Scientist: This site mixes acidic and basic side chains with small hydrophobic patches, spread over helices, strands and loops. A binder has to repay the cost of stripping water from whichever polar groups it covers. The target is an HTH HARE-type domain-containing protein from Planctomycetota, and the binder is an antibody Fv.

The target sequence is: MQRELDRRLSQVDELVAERESLLARLEELDSQIAAAGGPAGPGRPRKVSGRRTRSAGRARGTGVGRKRPKNSMSLAEAMQKLLRNKTMSVTEIASAVQKAGYRTNAENFRTIVNQTLIKDDRFKKVARGQYTAA

The starting design is: VH: QVQLVQSGAEVKKPGASVKVSCKAFGYNFTSKFIHWVRQAPGQGLEWVGWIYPGSGETKYAQKFQGRVTMTRDTSISTAYMELSRLRSDDTAVYYCARRNKAGIYEMFGVWGQGTMVTVSS VL: DIQMTQSPSSVSASVGDRVTIACRASQDISNNLNWYQQRPGKAPQLLIYAASTLQSGVPSRFSGSGSGTDFTLTINSLQPEDFATYYCQQDYGAVITFGGGTKLEIK

The two are predicted to dock like this:
Amino acid sequence: MQRELDRRLSQVDELVAERESLLARLEELDSQIAAAGGPAGPGRPRKVSGRRTRSAGRARGTGVGRKRPKNSMSLAEAMQKLLRNKTMSVTEIASAVQKAGYRTNAENFRTIVNQTLIKDDRFKKVARGQYTAA
Amino acid sequence: QVQLVQSGAEVKKPGASVKVSCKAFGYNFTSKFIHWVRQAPGQGLEWVGWIYPGSGETKYAQKFQGRVTMTRDTSISTAYMELSRLRSDDTAVYYCARRNKAGIYEMFGVWGQGTMVTVSS
Amino acid sequence: DIQMTQSPSSVSASVGDRVTIACRASQDISNNLNWYQQRPGKAPQLLIYAASTLQSGVPSRFSGSGSGTDFTLTINSLQPEDFATYYCQQDYGAVITFGGGTKLEIK
């Protein structure tokens, strides 16, 4: 049961990563069209609208409306420390970073980890479902 | 507009050191890796290493370990590469390049203009 | 380290020709392969990333293909400004490596 769930979550993670890559390509095309004097496209879905900066890798606890615990470092910083010279899956990272002391009440924490891996420059995919910090 | 502007050409004697600067414009300097790549005259591209300006962490190619130091000053959005104990085969153009990321893909989308370092007696 | 081998090391072609440049990785790198153009006296410029995605502003006569270990850059209808050296680069491993380059000379 647990192995099957992990396999399915890994497949979803890969699809999310591919979707983000396609959205980045769409943004590039919209920019090219605008530069040529064309109309602005619809852009990326509004799901990530608002002030979302990743310069410090801050955690965002907007899931089930729970109060966010205070952490001594951002999620991205904690993940980078964990992944120095190591390779892990999304599930392994989500578990290990909490074991290392990162506090979260997010119901969707694994998804937050996956989004951080995709968007933050400090992380790279080195095999299917396997990530490290550079 | 995103760009990287490097310091001017240098002429050095063997045994000296050189420090090349790379000033970043038009983006959040602390959130993107800066790589250094060199090219000897008539030769290919050779990776020297990277710095992550947000933390100051570095990684160097094995060939340069012990002779190269990469630093940054976040207050002026500038990365530096210092190469010590110069030899004539260190004569090259030294580029800084910003690593961009598009989802899982990583590429050098922005390059500095290059800094010629000539090492001769 | 992942070794990147380009072929040919140089090619001479006429304006209007179709030119194909090959790049081979020493291991499976999926589609994590970039192409750069370097004109004489200039910095390299990104042409293609993710094996086949054109960077903004790159003419449609450039295309990339391949995955795994074998990759190809194709220039359709070669133009005088395409006189340059072309480099592949893998973004799969932790250590960055470039191919040795292919110098394209226009007849």

Colleague: I'll call the heavy chain HC and the light chain LC, numbering each sequentially rather than by an antibody convention. Every structure and every effect on binding here comes from computation, not experiment. Each mutant is compared with the incumbent, the best design up to that point.

Scientist: Give me a call on HC Lys101→Arg: keep, cut, or indifferent?

Colleague: Cut; predicted binding worsens. This CDR-H3 substitution preserves the positive charge but replaces a compact ammonium group with a broad, flat guanidinium. Neither the starting design nor the mutant can be placed reliably on the target, so contacts can't explain the difference.

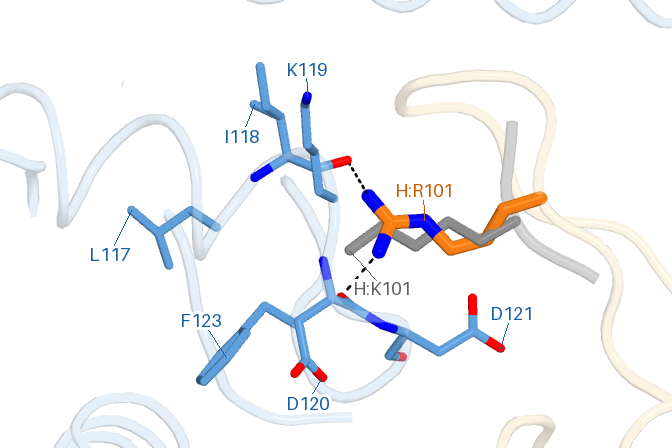
HC Lys101→Arg, with the old side chain in gray, the new one in orange, and target Leu117, Ile118, Lys119, Asp120, Asp121 and Phe123 in blue. Here and below, any dashes link polar atoms that lie close in one sampled model; the text follows the consensus of the predictions, so the two can differ.

Scientist: How is the thermodynamic favourability of binding affected by LC Asp91→Met?

Colleague: It is predicted to go up, and this mutant becomes the incumbent. The previously uncertain complex now has a defined arrangement, in which the backbone of LC Met91, in CDR-L3, hydrogen-bonds to target Lys124. Aspartate has the same backbone groups, so the side chain's role is probably indirect. Methionine may support the loop better, or spare it the cost of partly burying a charge.

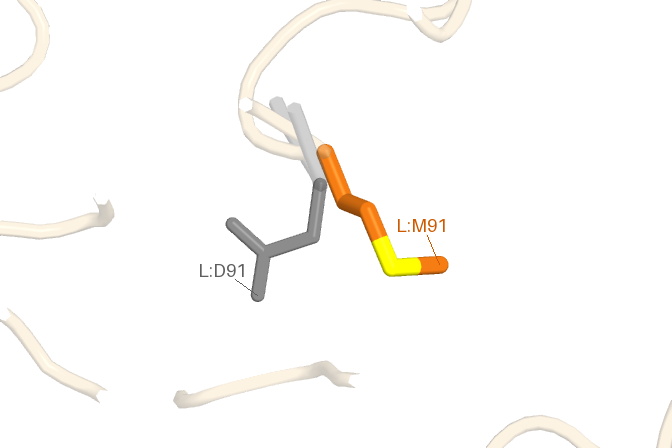
LC Asp91→Met, with no target residue close enough to be drawn.

Scientist: If HC Phe33→Gln went into the binder, would the complex be more or less stable?

Colleague: About equally stable in the model, so the incumbent stays. The CDR-H1 phenylalanine rests against target Arg122 and Ala134. Glutamine gives up the arginine contact but still lies against the alanine and adds a hydrogen bond to its backbone. The polar bond plausibly makes up for the lost ring packing.

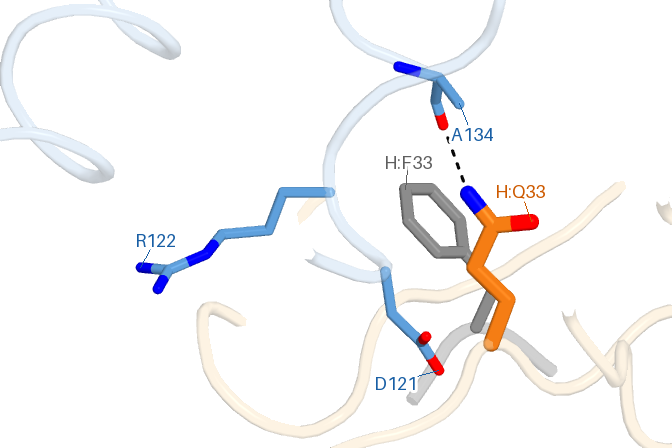
HC Phe33→Gln, shown with target Asp121, Arg122 and Ala134.

Scientist: Gain, loss or no change from HC Phe33→Arg?

Colleague: A large predicted loss. The ring that met target Arg122 and Ala134 is gone, and the binder no longer has a dependable position. Since glutamine is tolerated, losing the ring is unlikely to be the whole cause. More likely, a long, positive side chain sits badly beside the target's own arginine.

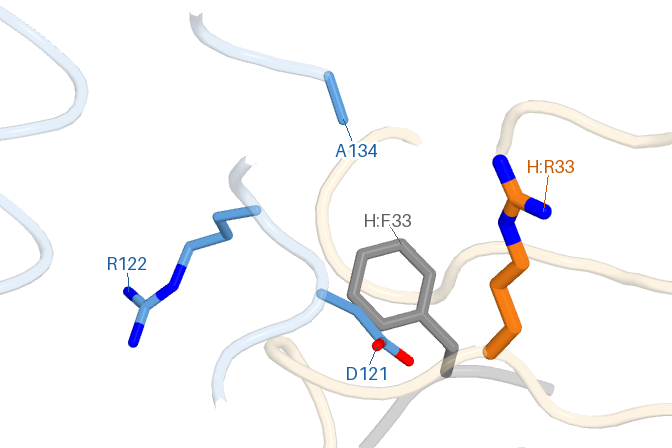
HC Phe33→Arg, shown with target Asp121, Arg122 and Ala134.

Scientist: Does HC Arg99→Ile strengthen or weaken the complex?

Colleague: Weakens it, by the computation. In the incumbent, this CDR-H3 arginine hydrogen-bonds to the backbone of target Asp121, in a loop. Isoleucine's side chain has no donor to offer a carbonyl oxygen, which may be why the mutant's binding geometry is unresolved.

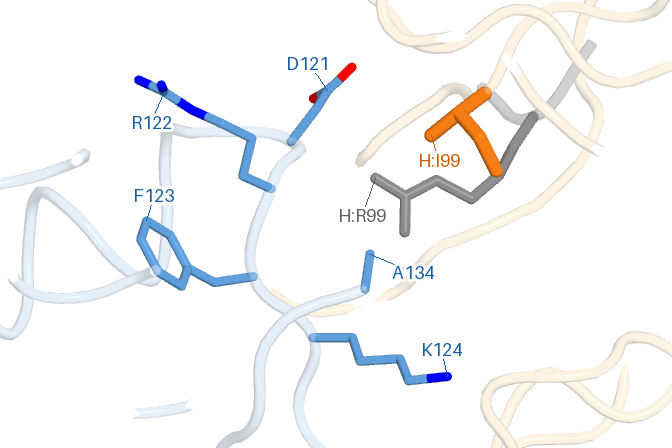
HC Arg99→Ile, with target Asp121, Arg122, Phe123, Lys124 and Ala134.

Scientist: Is HC Arg99→Asn harmful or helpful?

Colleague: Very harmful to predicted binding. The model finds no trustworthy arrangement to replace the one in which arginine bonds to the backbone of target Asp121. Asparagine can donate hydrogen bonds, but it is short and neutral. Taking it together with isoleucine, I infer that this position needs arginine's reach, its charge, or both.

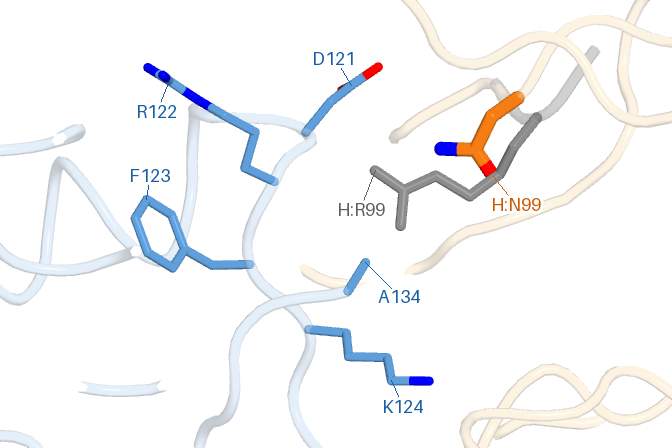
HC Arg99→Asn, with target Asp121, Arg122, Phe123, Lys124 and Ala134.

Scientist: What's your call on HC Lys101→Leu: keep, cut, or indifferent?

Colleague: Cut; computed binding worsens sharply. In the incumbent, the lysine hydrogen-bonds to the backbones of target Leu117, Asp120 and Phe123 and lies along target Asp121. A helix ends here, and the exposed carbonyls at such ends suit an ammonium group. Leucine can't bond to them, and its complex is poorly defined. Arginine also lost ground, in the starting design, so the shape of the charged group probably matters too.

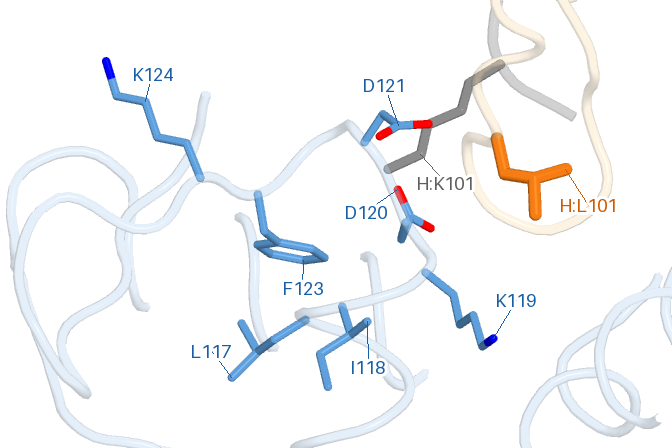
HC Lys101→Leu, with target residues including Leu117, Ile118, Asp120, Asp121 and Phe123.

Scientist: What does HC Glu106→Lys do to the favourability of binding?

Colleague: It goes down steeply in the prediction. This CDR-H3 glutamate lies against target Lys124, on a strand, and forms a salt bridge with it. Reversing the charge would turn that attraction into repulsion, a likely reason the mutant settles into no clear orientation.

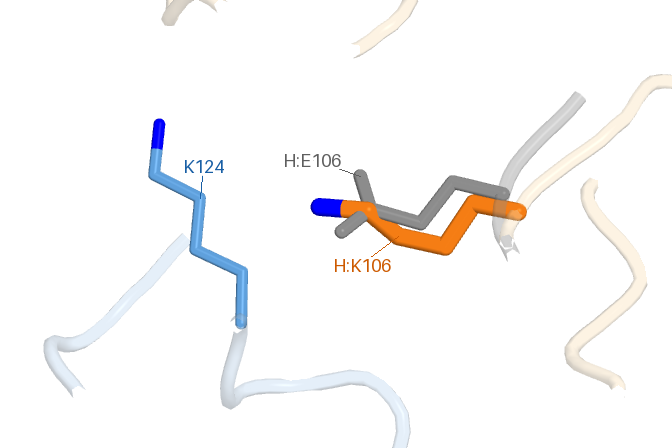
HC Glu106→Lys, shown with target Lys124.

Scientist: With HC Ile104→Asp in the binder, would the complex be more or less stable?

Colleague: Less stable, as modelled. The isoleucine, also in CDR-H3, uses its backbone to hydrogen-bond to target Ser21, on a helix. Aspartate could in principle do the same, yet the mutant's placement is uncertain, so that bond alone doesn't explain the result. A carboxylate may be costly to shield from water here, especially with target Glu18 nearby.

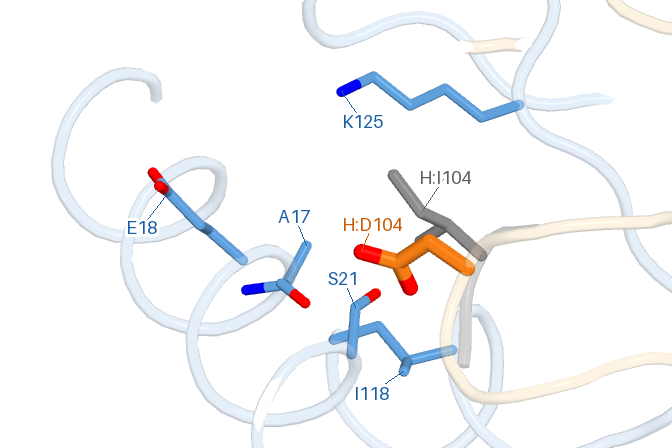
HC Ile104→Asp, with the mutant laid onto the earlier design's pose beside target Ala17, Glu18, Ser21, Ile118 and Lys125.

Scientist: Gain, loss or no change from LC Asn31→Lys?

Colleague: A predicted gain, so it joins LC Met91 in the incumbent. The CDR-L1 asparagine has no consistent contact with the target, while lysine just grazes target Glu18. Attraction between opposite charges could help at a distance, but no salt bridge appears, so that explanation is tentative.

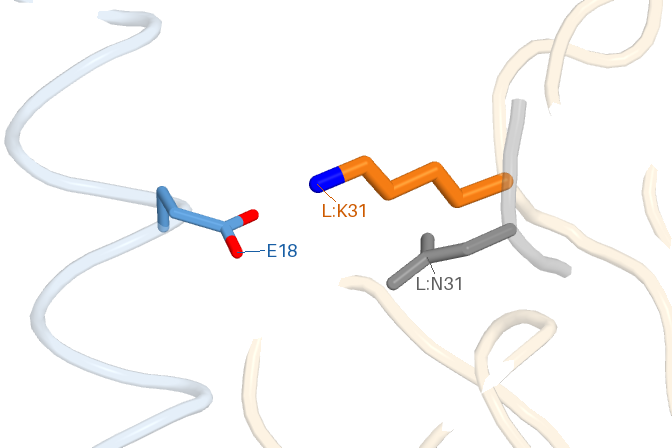
LC Asn31→Lys, shown with target Glu18.

Scientist: Does HC Thr30→Leu strengthen or weaken the complex?

Colleague: It is expected to do neither, and threonine stays. Neither residue engages the target steadily from this CDR-H1 position, so the added hydrophobic surface seems to have no partner. Elsewhere, the backbone of HC Ile104 loses its hydrogen bond to target Ser21, with no evident net cost.

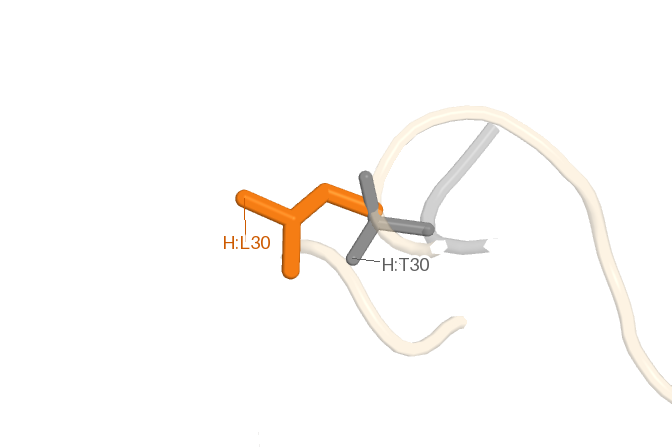
HC Thr30→Leu, with no target residue near enough to be shown.

Scientist: Is HC Ala102→Ile harmful or helpful?

Colleague: Very helpful, according to the prediction, and it is carried forward with both LC substitutions. The CDR-H3 alanine makes a backbone hydrogen bond to target Ser21. Isoleucine instead nestles against target Ala24 and Arg25, about a turn along the helix. An alanine methyl and the hydrocarbon stem of an arginine can form a nonpolar surface, and covering it probably accounts for the gain.

The surroundings adjust as well. HC Lys101 picks up packing against target Asp121, while HC Phe33 loses its contact with target Arg122 and the backbone of LC Leu54 loses its hydrogen bond to target Arg25.

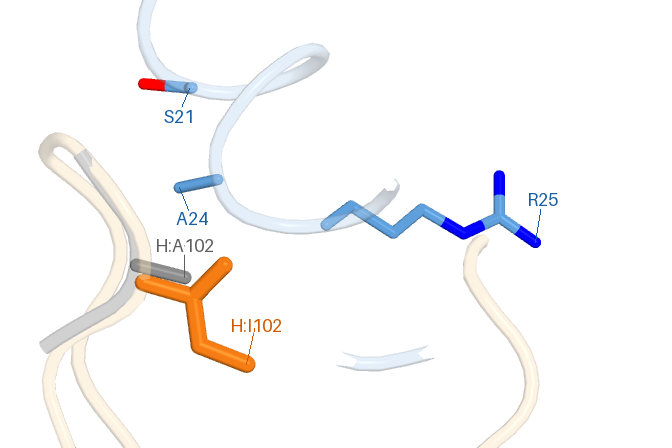
HC Ala102→Ile, shown with target Ser21, Ala24 and Arg25.

Scientist: Give me a call on LC Ala94→Pro: keep, cut, or indifferent?

Colleague: Indifferent; modelled binding is flat, so alanine remains. This CDR-L3 residue only brushes target Lys124, and proline makes no lasting contact, though the backbone of LC Tyr92 gains a hydrogen bond to that lysine. Proline restricts the backbone and may rearrange the loop a little, with effects that roughly cancel.

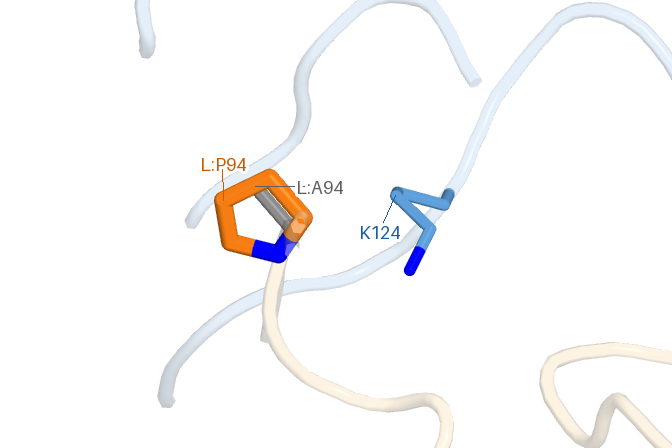
LC Ala94→Pro, shown with target Lys124.

Scientist: How is the favourability of binding affected by LC Met91→Ala?

Colleague: It is computed to go down, so methionine stays. The backbone hydrogen bond to target Lys124 fades to a marginal contact, and the return of the bond between the LC Leu54 backbone and target Arg25 doesn't compensate. Methionine outranks both aspartate and alanine, which suggests that being uncharged isn't enough. Its bulk may hold CDR-L3 where the backbone can meet the lysine.

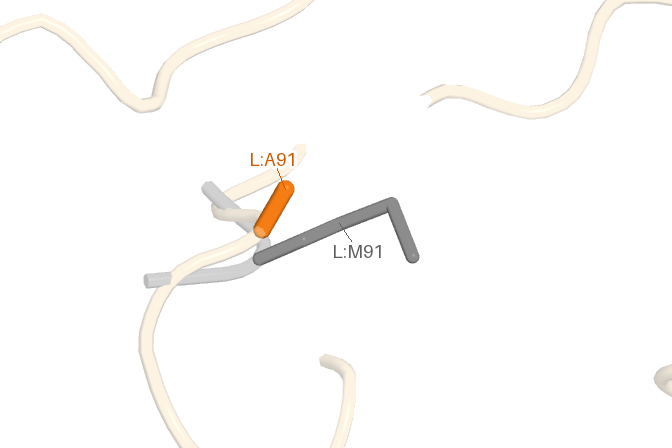
LC Met91→Ala, with no target residue close enough to appear.

Scientist: If HC Gly103→Lys went in, would the complex be more or less stable?

Colleague: Much less stable, the model predicts. The CDR-H3 glycine skims target Ser21, Ala24 and Ile118. Lysine keeps only a faint contact with target Ile118, and the binder shifts. HC Ile102 comes off target Ala24 and Arg25, HC Phe33 moves from target Ala134 to target Asp121 and Arg122, and LC Tyr92 gains a hydrogen bond to the backbone of target Val126. Probably there is no room for a long side chain, or the loop needs a conformation that glycine adopts easily.

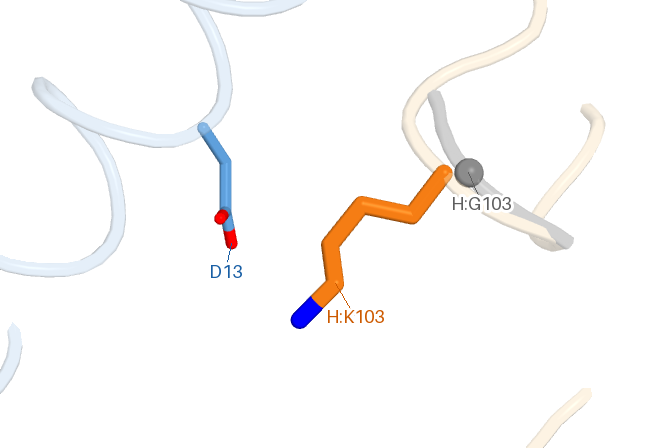
HC Gly103→Lys, with the old binder laid onto the new pose and target Asp13 drawn.

Scientist: Which design ranks highest overall?

Colleague: The one carrying LC Asp91→Met/LC Asn31→Lys/HC Ala102→Ile. Its predicted binding is far better than the starting design's, and its interface is modelled with confidence.

Its sequence is: VH: QVQLVQSGAEVKKPGASVKVSCKAFGYNFTSKFIHWVRQAPGQGLEWVGWIYPGSGETKYAQKFQGRVTMTRDTSISTAYMELSRLRSDDTAVYYCARRNKIGIYEMFGVWGQGTMVTVSS VL: DIQMTQSPSSVSASVGDRVTIACRASQDISKNLNWYQQRPGKAPQLLIYAASTLQSGVPSRFSGSGSGTDFTLTINSLQPEDFATYYCQQMYGAVITFGGGTKLEIK

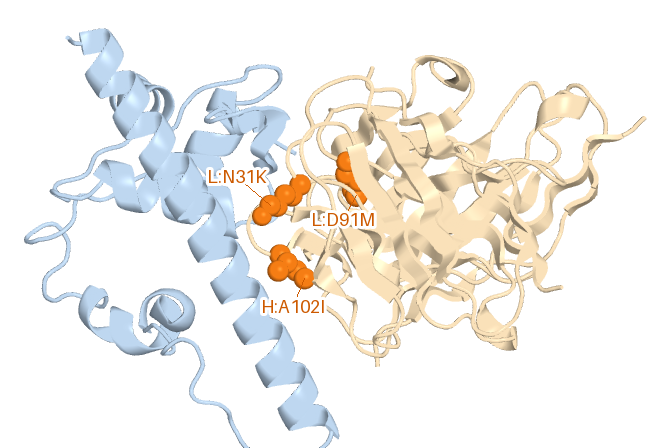
The whole final complex, with the target in pale blue, the binder in pale orange, and LC Met91, LC Lys31 and HC Ile102 as orange spheres.

Scientist: So what does this target want from a binder?

Colleague: The predictions favor a CDR-H3 that does both polar and nonpolar work. On the polar side, HC Arg99 and HC Lys101 supply long, positive donors to the backbone around target Asp121, and HC Glu106 supplies an acid for target Lys124. On the nonpolar side, HC Ile102 covers target Ala24 and Arg25, and HC Ile104 sits against target Ala17, Ile118 and Lys125, with HC Gly103 kept between the isoleucines.

In the light chain, they favor methionine at LC 91, apparently to position the backbone, and lysine at LC 31, near target Glu18. The final model also has salt bridges from HC Lys32 to target Asp121 and from HC Glu57 to target Arg84, along with packing by HC Tyr52, HC Tyr105 and LC Tyr92, though no mutant tests their worth.

There is latitude for leucine at HC 30, glutamine at HC 33 and proline at LC 94. The predictions argue against placing positive charges beside target Arg122 or Lys124, replacing the donors at HC 99 and HC 101, shrinking LC Met91 to alanine, putting an acid at HC 104, or adding a long side chain at HC 103.